User: My target is the bacterial sulfurtransferase TusA: MKQLELDARRLLCPLPVIKTQNKVAELSSGDLLKVICTDPGALSDIPAWARIHGHQIVESVEEGDEITITVRVGA

My starting design is a nanobody: EVQLVESGGGLVQPGGSLRLSCTTSTSFRIVKDMGWYRQAPGKQRELVASIDRGLNAVYADSMKGRFTISRDNARNTVFLEMNNLTTEDTAVYYCNAYVAVTRRRSLSYWGQGTQVTVSS

How does it sit on the target?

Reply: Every structure and outcome here comes from computational prediction, not from an assay. Numbering is sequential along each chain.

The binder's CDR3 runs along a target strand, with Arg104, Ser106 and Ser108 making backbone hydrogen bonds to TusA's Glu62, Ser60 and Val58. Binder Arg105 forms a salt bridge with target Glu59, and binder Tyr98 contacts target Ile57 and Ser60. CDR1 and CDR2 gather around Arg51 on a target helix.

User: What is the expected outcome of Ala57Gly in the binder's CDR2?

Reply: Probably unchanged binding. Either residue only grazes target Arg51, which trades contact with binder Val58 for binder Ser50. The start remains the working design, the basis for each trial until something beats it.

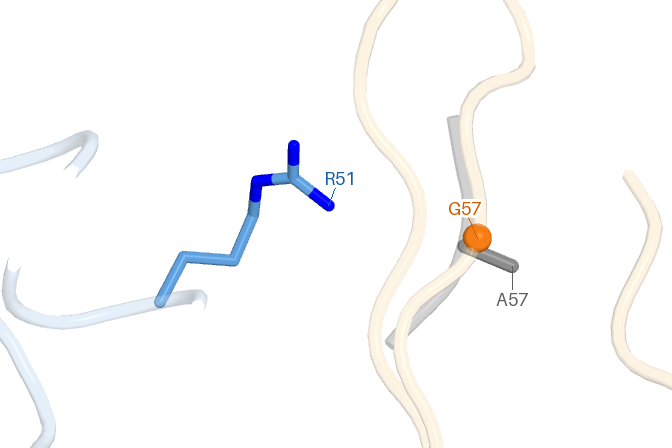
Ala57Gly near target Arg51, with the old side chain gray, the new orange and target residues blue. Dashes in these pictures mark polar contacts in a single prediction; the text follows the consensus of the predictions, so the two can differ.

User: What's the effect of Asp33Pro in CDR1?

Reply: Negative, as predicted by the modelling. Proline still rests against target Arg51, but binder Val58 loses its contact there. Proline's restricted backbone may suit this position poorly.

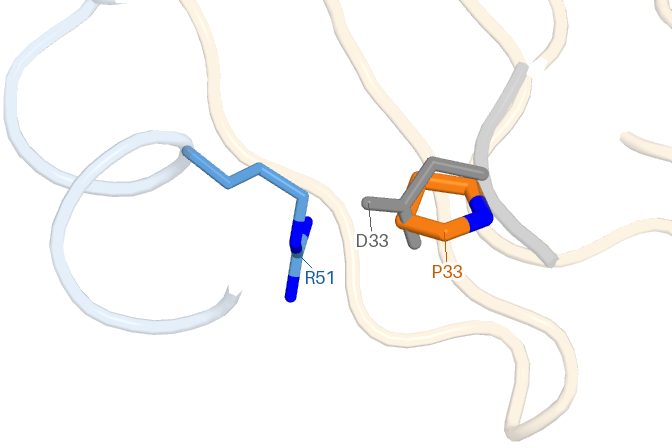
Asp33Pro beside target Arg51.

User: Does Arg105Asp/Leu107Gly in CDR3 enhance binding?

Reply: No, predicted binding falls sharply. Both original residues contact target Glu59, and the variant cannot be placed reliably. Aspartate could repel that glutamate and glycine removes packing, but their effects aren't separated.

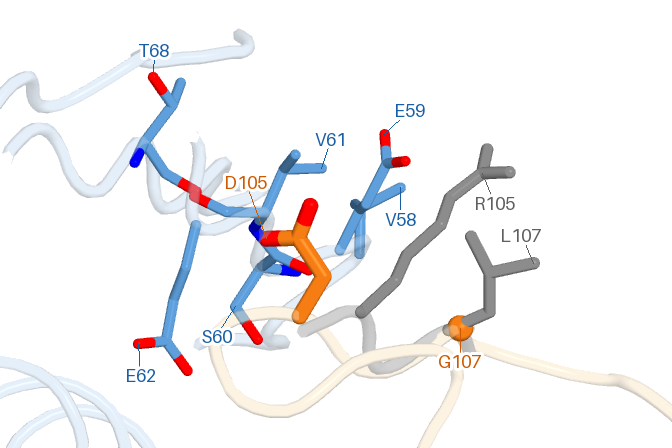
Arg105Asp/Leu107Gly laid onto the earlier pose, near target Val58 through Glu62.

User: Does Asp52Ser/Val99Ile make the binder stick better?

Reply: No, modelled binding stays roughly level. Serine keeps CDR2's contact with target Arg51 but loses the salt bridge; binder Asp33 forms one instead, perhaps compensating. Neither residue at CDR3 position 99 steadily touches TusA. Binder Arg45 also approaches the like-charged target Arg72.

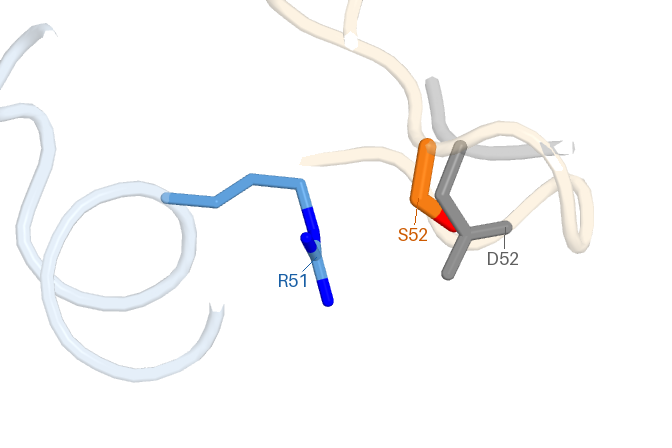
Asp52Ser beside target Arg51.

User: Does Asn56Tyr/Arg105Glu make a better binder?

Reply: No, a far worse one is predicted, with no dependable pose. Originally, Asn56 makes a backbone hydrogen bond with target Arg51, and Arg105 pairs with target Glu59. Charge reversal is again a suspect, though tyrosine may contribute.

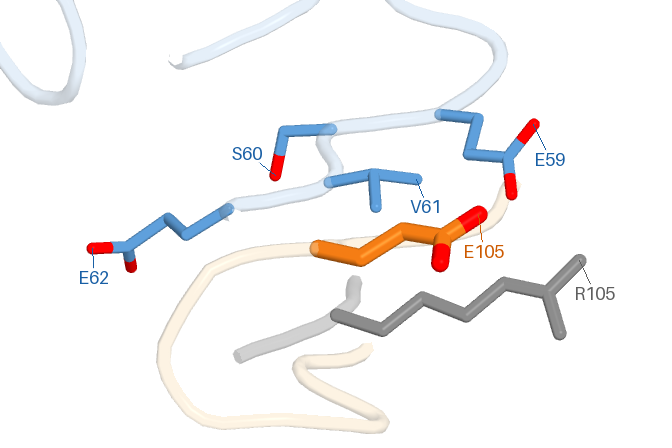
Arg105Glu laid onto the earlier pose, near target Glu59 through Glu62.

User: Would Asp52Gly/Ser108Arg be preferred over the working design?

Reply: No, the working design is expected to bind better, and the variant's placement is uncertain. Glycine cannot form the salt bridge to target Arg51, while arginine may crowd the spot where serine bonds to target Ile57 and Val58. Either could matter.

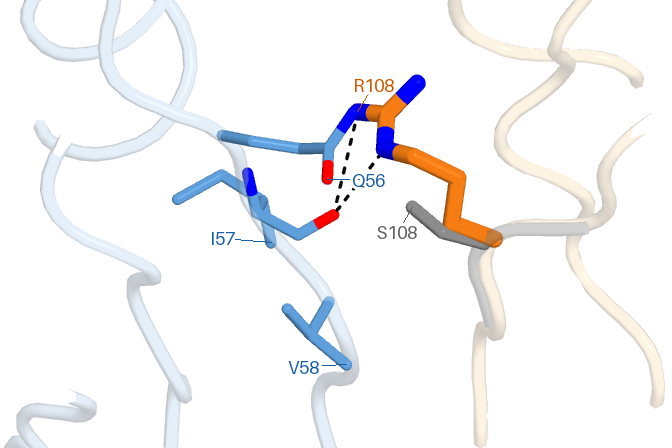
Ser108Arg beside target Gln56, Ile57 and Val58.

User: What should I expect from Ile51Gln in CDR2?

Reply: Probably unchanged binding. Isoleucine's faint contact with target Arg51 disappears. That arginine gains a salt bridge with binder Asp33 and contact with Ser50, but loses binder Asn56 and Val58, changes that may cancel.

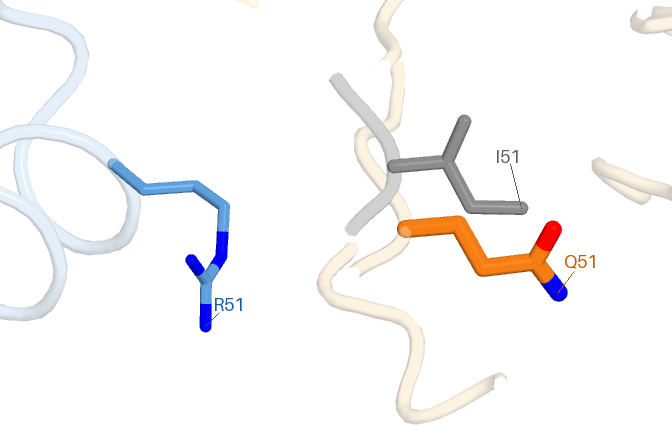
Ile51Gln near target Arg51.

User: What's the effect of Leu107Val?

Reply: Positive in the prediction, so it enters the working design. Valine keeps leucine's contact with target Glu59, binder Arg104 gains a salt bridge to target Glu62, and binder Ser50 meets target Arg51. Beta-branched residues favor extended backbones, so valine may steady the CDR3 strand.

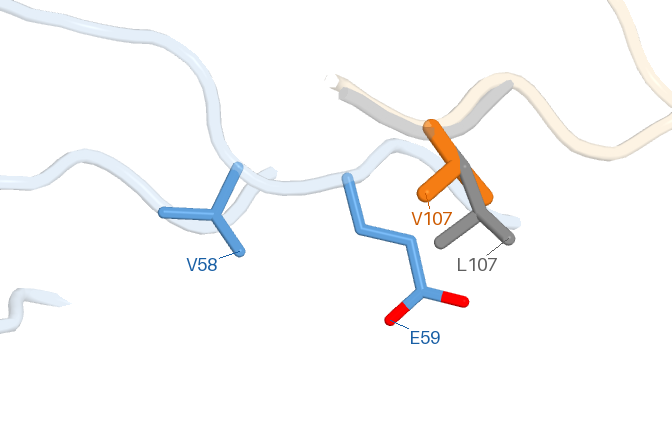
Leu107Val beside target Val58 and Glu59.

User: Does Arg103Tyr in CDR3 enhance binding?

Reply: No, it reduces predicted binding. Both residues merely brush target Glu62, so the contacts don't explain it. Losing positive charge near an acidic strand is one possibility.

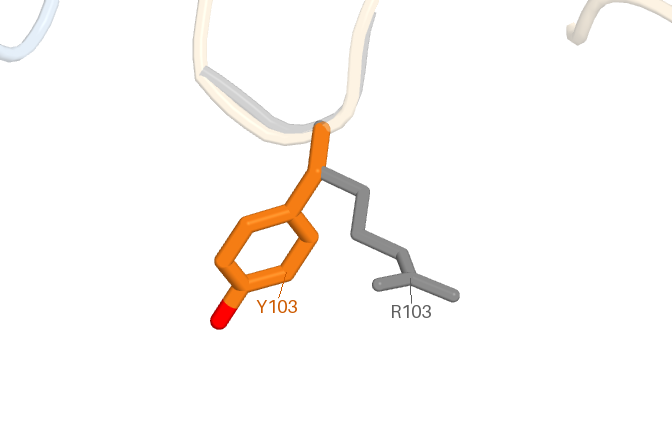
Arg103Tyr, with no target residue close enough to draw.

User: Does Ser108Thr make the binder stick better?

Reply: Yes, computed binding improves, and the substitution is carried forward. Threonine keeps both hydrogen bonds to the backbone of target Ile57 and Val58, though packing against the latter drops away. No new contact explains the gain; beta-branching may again favor the strand.

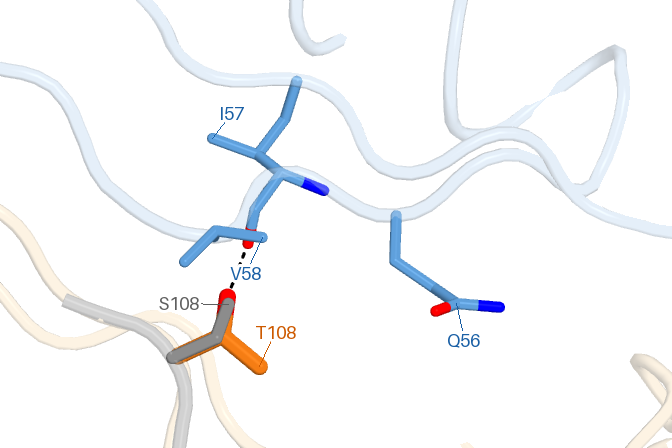
Ser108Thr beside target Gln56, Ile57 and Val58.

User: Does Asp33Ile/Ala57Pro make a better binder?

Reply: Yes, by prediction, and both join the working design. Isoleucine lies against target Arg51 as aspartate does, and proline grazes it where alanine has no steady contact. Binder Val58 regains contact with that arginine, and Thr108 settles against target Val58. Isoleucine may suit arginine's hydrocarbon stem and proline may stiffen CDR2, but neither can be credited alone.

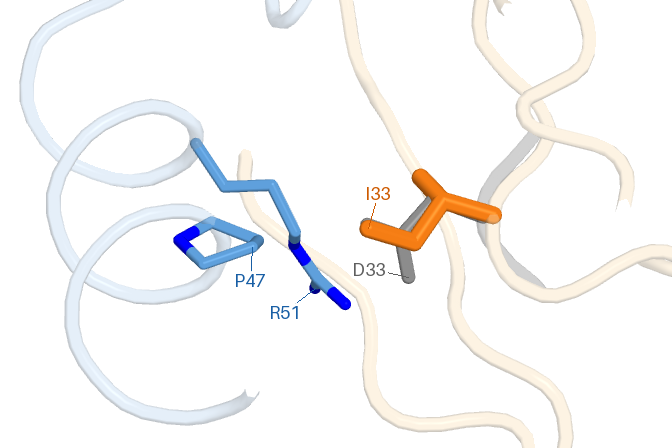
Asp33Ile beside target Pro47 and Arg51.

User: Would Tyr98His in CDR3 be preferred?

Reply: No, the working design is predicted to bind far better. Tyrosine touches target Pro47 and Ile57 and hydrogen-bonds to Ser60; histidine keeps only Ile57. Binder Asp52 also loses packing against target Arg51. The smaller ring probably cannot span helix and strand.

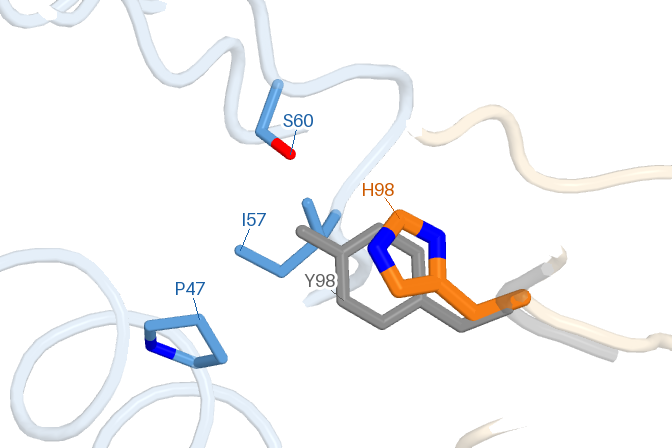
Tyr98His among target Pro47, Ile57 and Ser60.

User: What is the expected outcome of Ser106Lys?

Reply: Probably much diminished binding. Serine pairs backbone to backbone with target Ser60, whereas the variant has no reliable modelled position. A long, charged side chain may not fit where the strands meet.

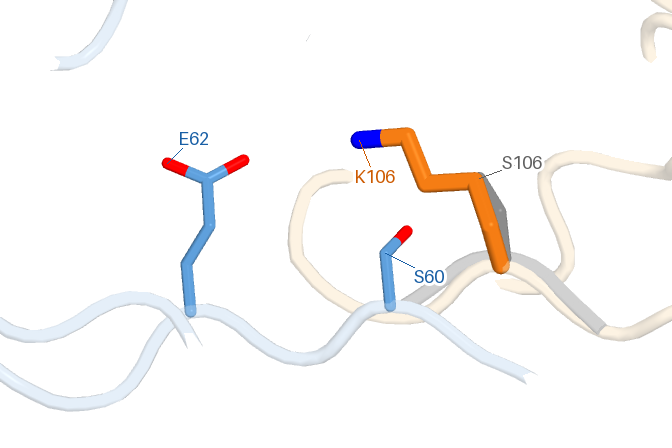
Ser106Lys laid onto the earlier pose, near target Ser60 and Glu62.

User: What's the effect of Asp52Trp/Arg105Asn?

Reply: Strongly negative in the prediction, leaving the pose unresolved. The substitutions remove the charges that pair with target Arg51 and Glu59, and tryptophan adds bulk. Their separate costs are unknown.

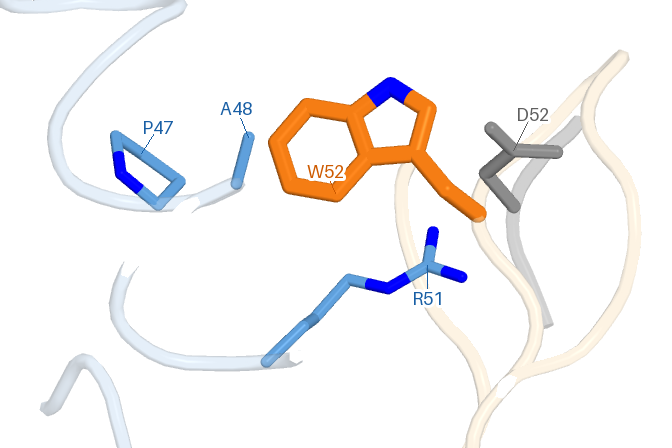
Asp52Trp laid onto the earlier pose, near target Pro47, Ala48 and Arg51.

User: Does Asp52Ser/Thr108Ser enhance binding?

Reply: No, computed binding drops greatly. Ser52 loses the salt bridge and hardly reaches target Arg51. Ser108 keeps its strand contacts and adds a hydrogen bond to target Gln56, but binder Arg105 loses packing against target Glu59. Unlike in the earlier Asp52Ser trial, there is no Asp33 to compensate, which may matter alongside undoing the favorable threonine.

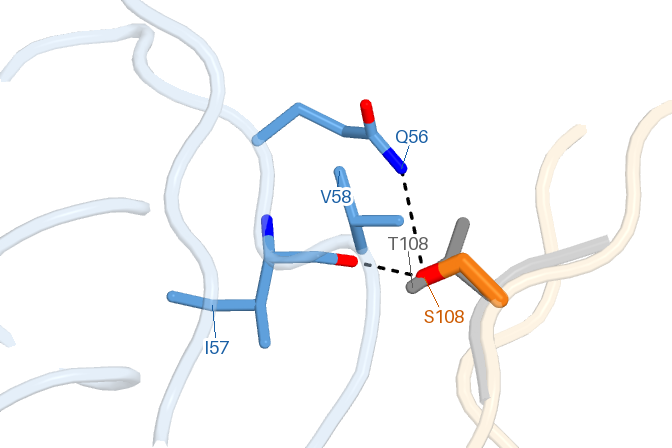
Thr108Ser beside target Gln56, Ile57 and Val58.

User: Does Ile51Leu/Asn56Ser make the binder stick better?

Reply: No, predicted binding is much worse. Leucine still skims target Arg51, and serine keeps the backbone hydrogen bond to it. However, that arginine loses a hydrogen bond from binder Ser50 and contact with binder Val58, suggesting that CDR2 shifts.

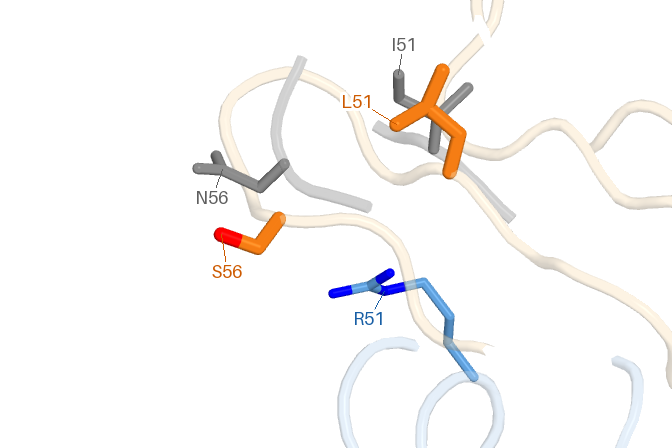
Ile51Leu/Asn56Ser near target Arg51.

User: Does Ile51Leu alone make a better binder?

Reply: No, it's predicted to be about the same, so the working design stands. The glancing contact with target Arg51 persists. This points to Asn56Ser, alone or combined with leucine, as the source of the preceding loss.

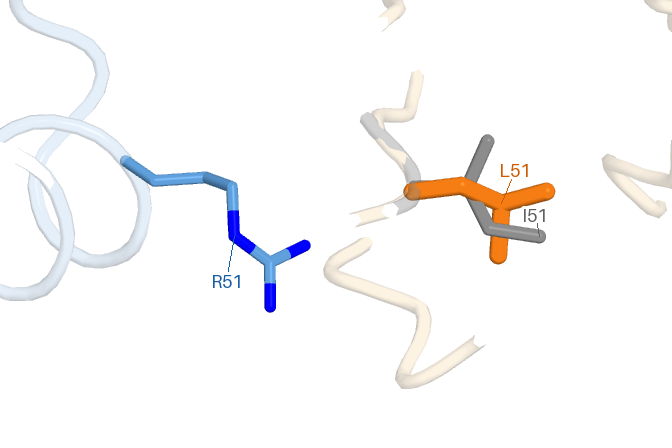
Ile51Leu near target Arg51.

User: Which design is best overall?

Reply: The one carrying Asp33Ile/Ala57Pro/Leu107Val/Ser108Thr, which is predicted to bind far better than the start and has a confidently modelled interface. Its sequence is: EVQLVESGGGLVQPGGSLRLSCTTSTSFRIVKIMGWYRQAPGKQRELVASIDRGLNPVYADSMKGRFTISRDNARNTVFLEMNNLTTEDTAVYYCNAYVAVTRRRSVTYWGQGTQVTVSS

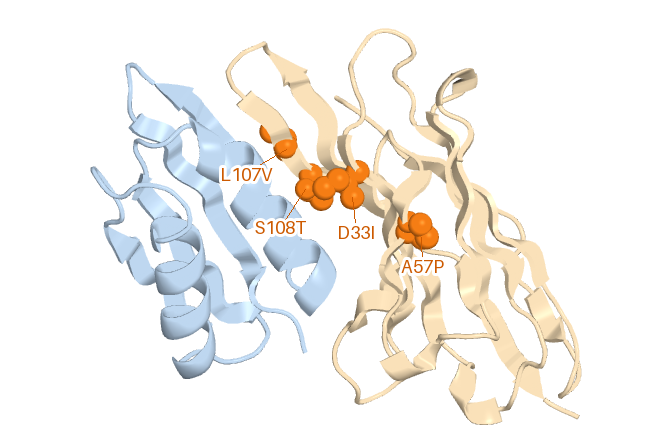
The final complex, with TusA pale blue, the binder pale orange and side chains that differ from the start as orange spheres.

User: What does this target want from a binder?

Reply: The predictions favor a CDR3 paired with the target strand from Ile57 to Glu62. On the binder, that means small Ser106, beta-branched Val107 and Thr108, and Tyr98 reaching between helix and strand. They favor arginine at 103, and apparently at 105 opposite target Glu59, though 105 only changes in paired substitutions.

Around target Arg51, they favor binder Asp52 for the salt bridge, Ser50 and Asn56 for hydrogen bonds, and Ile33 together with Pro57. Framework residues Tyr37, Gln44, Leu47 and Trp110 add contacts but are never varied.

The predictions argue against proline at binder position 33, histidine at 98, lysine at 106 and probably serine at 56. They also disfavor combinations that put an acid opposite target Glu59 or leave target Arg51 without an acidic partner.